Scientist: The target is a bacterial Post-SET domain-containing protein: MLYPKEYGDDPWFPQAKDFKVVDKNGIEGKGIFCYKSFKKGELLAKIHGEVTQEITQHTLQIDETNHLLDLYFVGYLLHSCNPNVIVDMKNRTVRALRQIKANSFLYMDYASTEDVLYKQFQCSCGSANCRGWIHGKKEKPNNATKTGES

The starting design is a 94-residue minibinder: QKKSSSEEDLEKLKYYLSLLAKVYEKVLKKKEETGSVELSDEEYIALYISYVKVRKYSKKVSLKKLSPEQREFLKFFLSQNFKEFMDMIPKKRQ

A model of the two together, with the target as the first chain:
Amino acid sequence: MLYPKEYGDDPWFPQAKDFKVVDKNGIEGKGIFCYKSFKKGELLAKIHGEVTQEITQHTLQIDETNHLLDLYFVGYLLHSCNPNVIVDMKNRTVRALRQIKANSFLYMDYASTEDVLYKQFQCSCGSANCRGWIHGKKEKPNNATKTGES
Amino acid sequence: QKKSSSEEDLEKLKYYLSLLAKVYEKVLKKKEETGSVELSDEEYIALYISYVKVRKYSKKVSLKKLSPEQREFLKFFLSQNFKEFMDMIPKKRQ
């Protein structure tokens, strides 16, 4: 199991035989590599973590004030504008949005859960529908640079 | 019902503050010796969890119950400079 023993022994917690957190390419950082195939709509795992009121690069939003800190699994989930998983923070589940082939990286759309991102960024997902600049669903983009500033 | 809630929070703050200081010292030594910071998964988890826990429990207790040294460490770890340090290790776009 990817989670520490104090999180419990739920058989639906992510298993090391199915998933691994790995450095993808040194630029995007770590992501989740999936050894197993999944059908569209299939449950990949249930998730758990520490509840905090702070946004970090490893938190996922639960509600207006609470965030789940996960340093073992979904806290490493990469962004894509054409994701292959959806994270349901109400039910604490990860499900396939479409067929996932074995030996693939997992991607979510950060805007599906986050009102405000820890840090907005230029997307490199390469998808045809790529939004370019990634921000949370309730914040303004902050990539605009006013001309004439130093 | 073993200890009061306030007493438990203080003990947790002291514990995580000590852990954060120890892990941070190891990270600094690696940076000084190698010119870069590459953390094992265990080191990264310890650093992040202890940092989050220090921030959590520092809001729940009277800081006057800390030693002068503990208060100085806490001031440093809550600083903007330390937040910026945390942001640079290791890079992950989430």

How does it sit?

Colleague: Its second helix lies across the target's His58, Leu69, Leu71 and Tyr72, with salt bridges to Glu50 and Glu54. Its C-terminal tail reaches the target's Glu28, Tyr76 and Tyr110. Structures and outcomes alike are computed, not measured, with each effect judged from the interface in a predicted complex.

Scientist: The first step is R55M. The binder's Arg55, on the second helix, packs against the target's Glu54 and forms a salt bridge with it. Does the change improve binding?

Colleague: Yes, the predicted improvement is large, and this becomes the template. Met55 still packs on Glu54, and the binder's Val52 joins it. Neutral packing apparently serves better here than the charge pair.

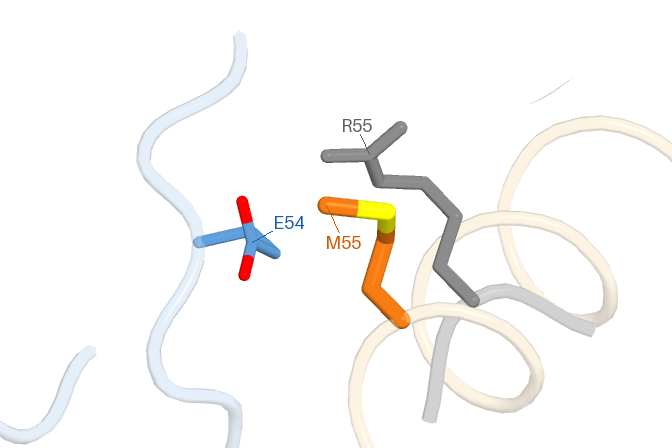
R55M beside the target's Glu54, with the old side chain gray, the new one orange and target residues blue. The close-ups each come from a single predicted structure, whose polar contacts are dashed; the text follows the consensus of the predictions, so the two can differ.

Scientist: In the tail, Arg93 hydrogen-bonds to the target's Tyr110 and the backbone of Gln57, Gly75 and Leu77. Does R93D damage the interface?

Colleague: Yes, binding likely suffers. Asp93 only grazes the target's Glu28. A short acid probably cannot replace arginine's long reach and hydrogen-bond donors.

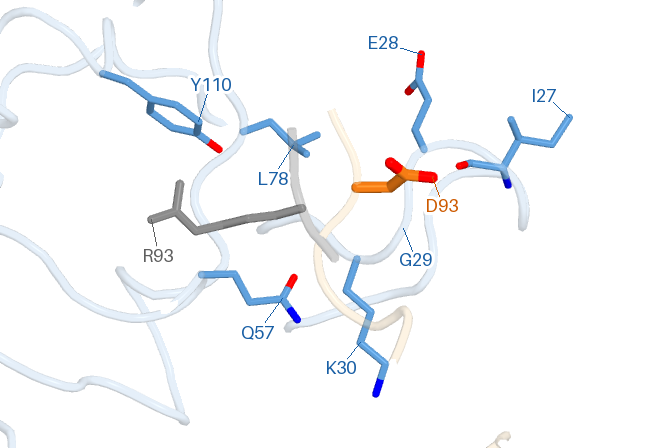
R93D with the target's Glu28, Gln57 and Tyr110.

Scientist: Its neighbor Lys92 rests against the target's Gln57. Does K92R weaken the interaction?

Colleague: No, it is predicted to tighten, so we carry the change forward. Arg92 packs on the target's Lys30 and Tyr76, and its backbone hydrogen-bonds to Lys30 and Gln57. The broader side chain may help seat the tail.

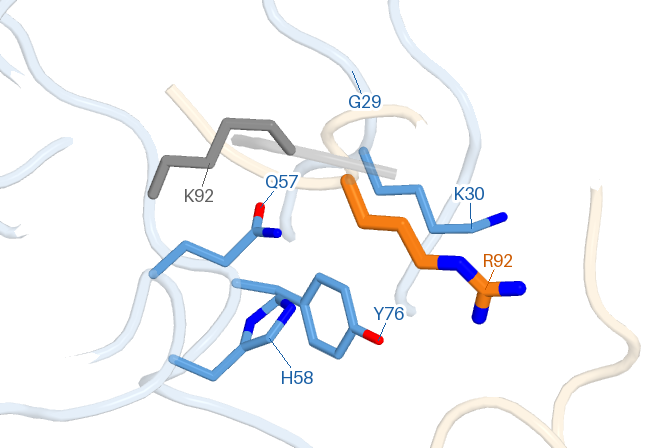
K92R with the target's Lys30, Gln57 and Tyr76.

Scientist: The template's Met55 packs on the target's Glu54. Is M55E an improvement?

Colleague: No, the prediction is a regression. Glu55 still touches Glu54, but the two negative charges presumably repel, and the binder's Val52 loses its contact there.

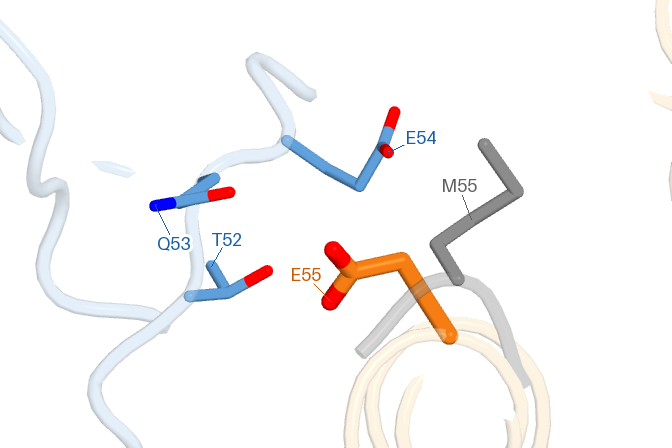
M55E beside the target's Gln53 and Glu54.

Scientist: That Val52 sits against the target's Thr52, Glu54 and Leu69. Would V52M harm the interface?

Colleague: Yes, binding is expected to suffer badly. Met52 touches the same residues, but the binder's Tyr51 and Lys53 lose packing on the target's Glu54 and Glu50. The longer side chain may crowd a snug site.

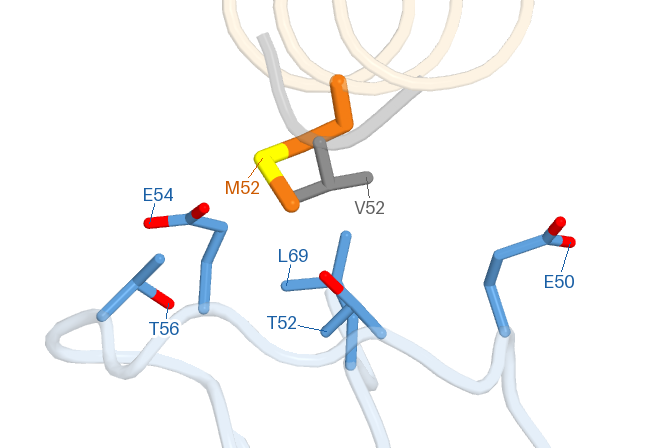
V52M with the target's Thr52, Glu54 and Leu69.

Scientist: Besides its hydrogen bonds, the binder's Arg93 packs on the target's Gly75, Tyr76, Leu77 and Tyr110. Does R93Y loosen binding?

Colleague: Yes, greatly, by the prediction. The variant cannot be placed reliably, so its contacts are unknown. A rigid ring plausibly cannot reproduce arginine's network.

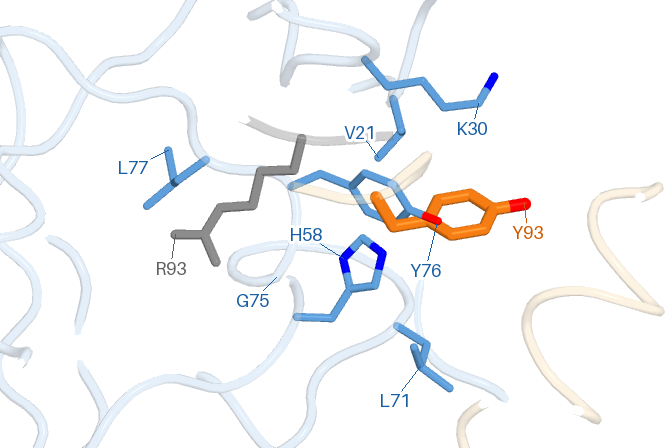
R93Y laid onto the earlier design's pose, with the target's Gly75, Tyr76 and Leu77.

Scientist: Back on the helix, Ile49 packs on the target's Leu71. Does I49E bind better?

Colleague: No, it models as far worse. Glu49 merely brushes the target's Leu69 and Leu71, and the tail loses two hydrogen bonds. A charge is probably a poor partner for these leucines.

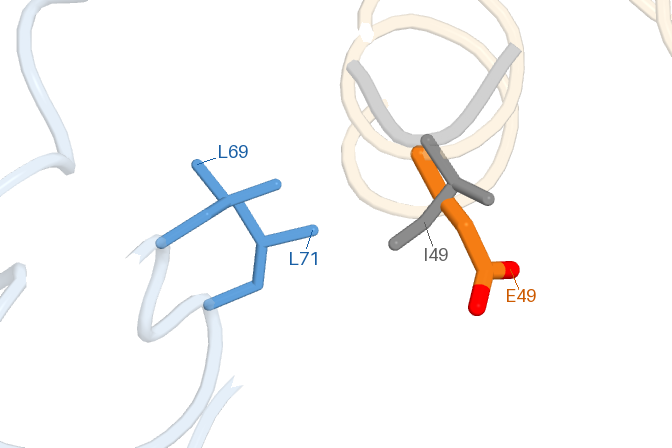
I49E with the target's Leu69 and Leu71.

Scientist: One turn earlier, Ile45 lies on the target's Leu71 and Tyr72. Does I45W hurt the interface?

Colleague: Yes, the predicted damage is large. Trp45 keeps both contacts and hydrogen-bonds to Leu71's backbone, but the binder's Tyr44 and Tyr48 lose their bonds to the target's Gln57. Its bulk may shift the helix.

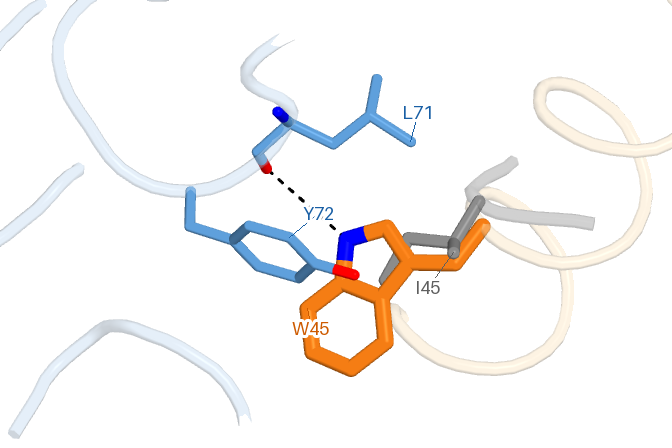
I45W with the target's Leu71 and Tyr72.

Scientist: Now K53L+Q94N. The helix's Lys53 forms a salt bridge with the target's Glu50. The terminal Gln94 packs on the target's Glu28 and Phe121, with backbone bonds to Glu28, His79 and Tyr110. Does the pair weaken the interaction?

Colleague: Yes, the computed weakening is severe. Leu53 keeps its packing but loses the bridge, while Asn94 holds only Glu28. Either loss could matter, and this step cannot separate them.

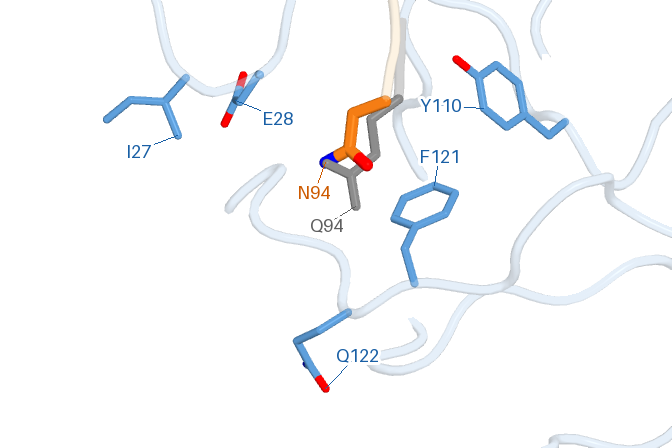
Q94N with the target's Glu28, Tyr110 and Phe121.

Scientist: The tail's Lys91 only skims the target's Gly29, Gln57 and Lys119. Is K91R a gain?

Colleague: No, predicted binding is about the same, so the template stays. Arg91 packs on Lys119, while the binder's Tyr51 loses contact with the target's Glu54. Trading one positive side chain for another seems to matter little here.

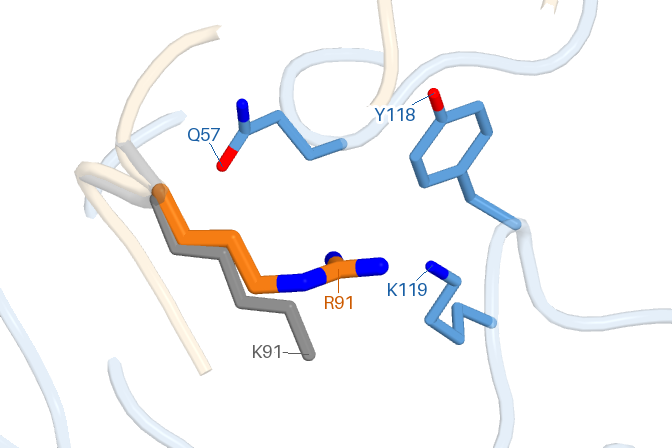
K91R with the target's Gln57, Tyr118 and Lys119.

Scientist: What about Q94M, at the tail residue touching the target's Glu28, His79, Tyr110 and Phe121? Is the interface damaged?

Colleague: Yes, binding likely declines. Met94 keeps most contacts but loses the backbone bond to Tyr110, and the binder's Arg92 comes close to the target's like-charged Lys30. The end of the tail may need both glutamine's length and its polarity.

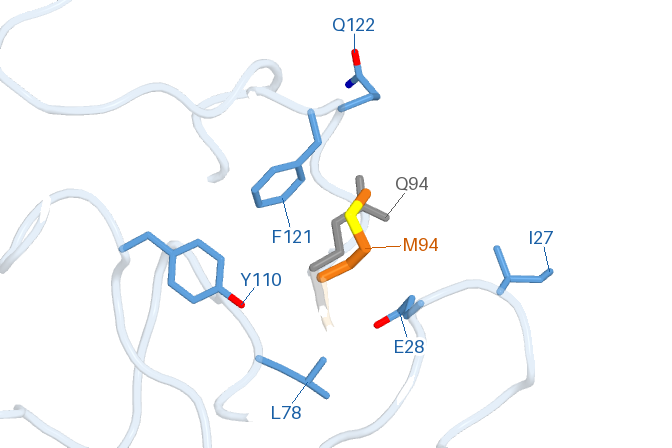
Q94M with the target's Glu28, Tyr110 and Phe121.

Scientist: Take M86N+R93Q. Met86, on the fourth helix, hardly reaches the target's Tyr118, while Arg93 bonds to the target's Gln57, Gly75, Leu77 and Tyr110. Is the interaction weaker?

Colleague: Yes, it is predicted to weaken. Asn86 gains a hydrogen bond to Tyr118. Gln93 bonds to the backbone of Tyr76 and Leu77 but loses Gly75 and Tyr110. The earlier changes at 93 make arginine's loss the likelier cause, though it isn't isolated here.

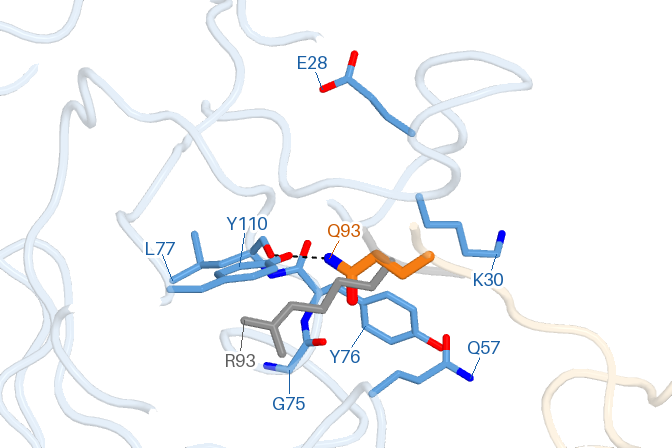
R93Q with the target's Gly75, Tyr76, Leu77 and Tyr110.

Scientist: Does R93F improve on Arg93 and its bonds to the target's backbone and Tyr110?

Colleague: No, a large regression is predicted. Phe93 packs on the target's Gln57, Tyr110 and Phe121, but its ring supplies none of those hydrogen bonds. Packing alone seems insufficient.

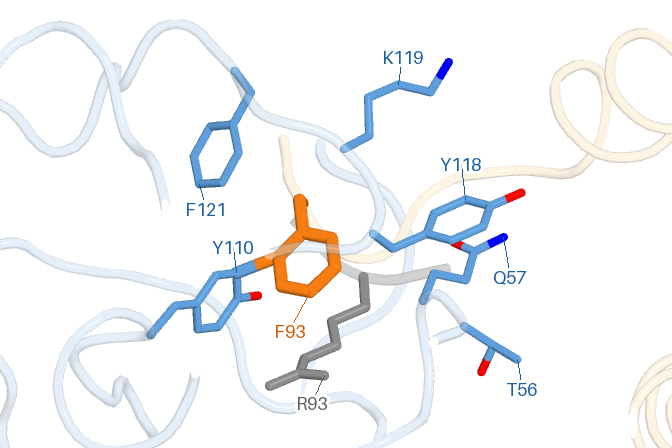
R93F with the target's Gln57, Tyr110 and Phe121, the old binder laid onto the new pose.

Scientist: Consider K59R+K91I. The helix's Lys59 forms a salt bridge with the target's Glu54, and Lys91 lightly touches the target's Gly29, Gln57 and Lys119. Does the interface suffer?

Colleague: No, binding likely benefits, and both changes enter the template. Arg59 keeps the bridge and adds packing on the target's Gln53. Ile91 packs on the target's Gln57, Tyr118 and Lys119, and the binder's Pro90 gains a backbone bond to Gln57. These gains may outweigh a few lost tail contacts, but neither change can be credited alone.

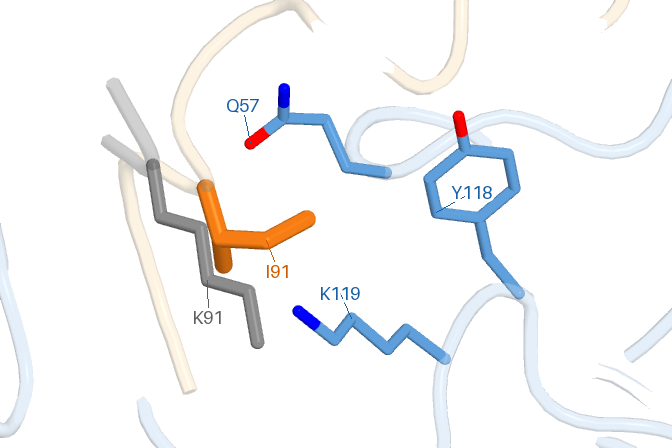
K91I with the target's Gln57, Tyr118 and Lys119.

Scientist: The helix's Tyr48 packs on the target's Thr56, His58 and Leu71 and hydrogen-bonds to Gln57. Does Y48V weaken binding?

Colleague: Yes, in the prediction it does. Val48 reaches only the target's Leu69 and Leu71, and the binder's Tyr44, Pro90 and Ile91 lose contacts with Gln57. Tyrosine probably helps position a residue that both helix and tail use.

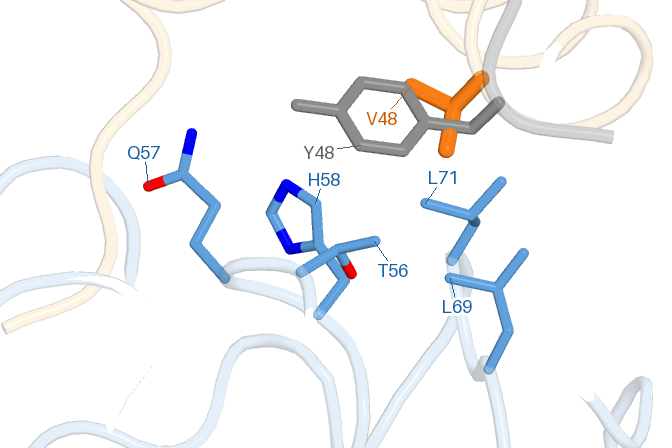
Y48V with the target's Thr56, Gln57, His58, Leu69 and Leu71.

Scientist: Which design is best overall?

Colleague: The one carrying R55M+K59R+K91I+K92R, which is predicted to bind far better than the start and has a confidently modelled interface: QKKSSSEEDLEKLKYYLSLLAKVYEKVLKKKEETGSVELSDEEYIALYISYVKVMKYSRKVSLKKLSPEQREFLKFFLSQNFKEFMDMIPIRRQ

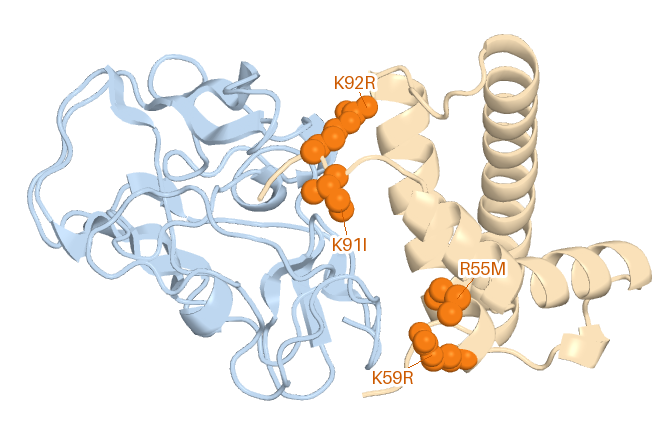
The final complex, with the target pale blue, the binder pale orange and side chains that differ from the start as orange spheres.

Scientist: So what does this target want from a binder?

Colleague: On the binder's helix, the predictions favor modest hydrophobic side chains, Ile45, Ile49 and Val52, against the target's Leu69, Leu71 and Tyr72, with Tyr48 reaching Gln57 and His58. Near the target's Glu54, they favor neutral Met55. The best design also has Lys53 and Arg59 pairing with the target's Glu50 and Glu54, and Ile91 packing on its Tyr118, though none is tested alone. In the tail, they favor Arg92, Gln94 and especially Arg93, with its bonds to the target's backbone. They disfavor extra bulk at binder positions 45 and 52, acids at 49 and 55, a small side chain at 48, and every replacement tried at 93, the aromatic ones most of all.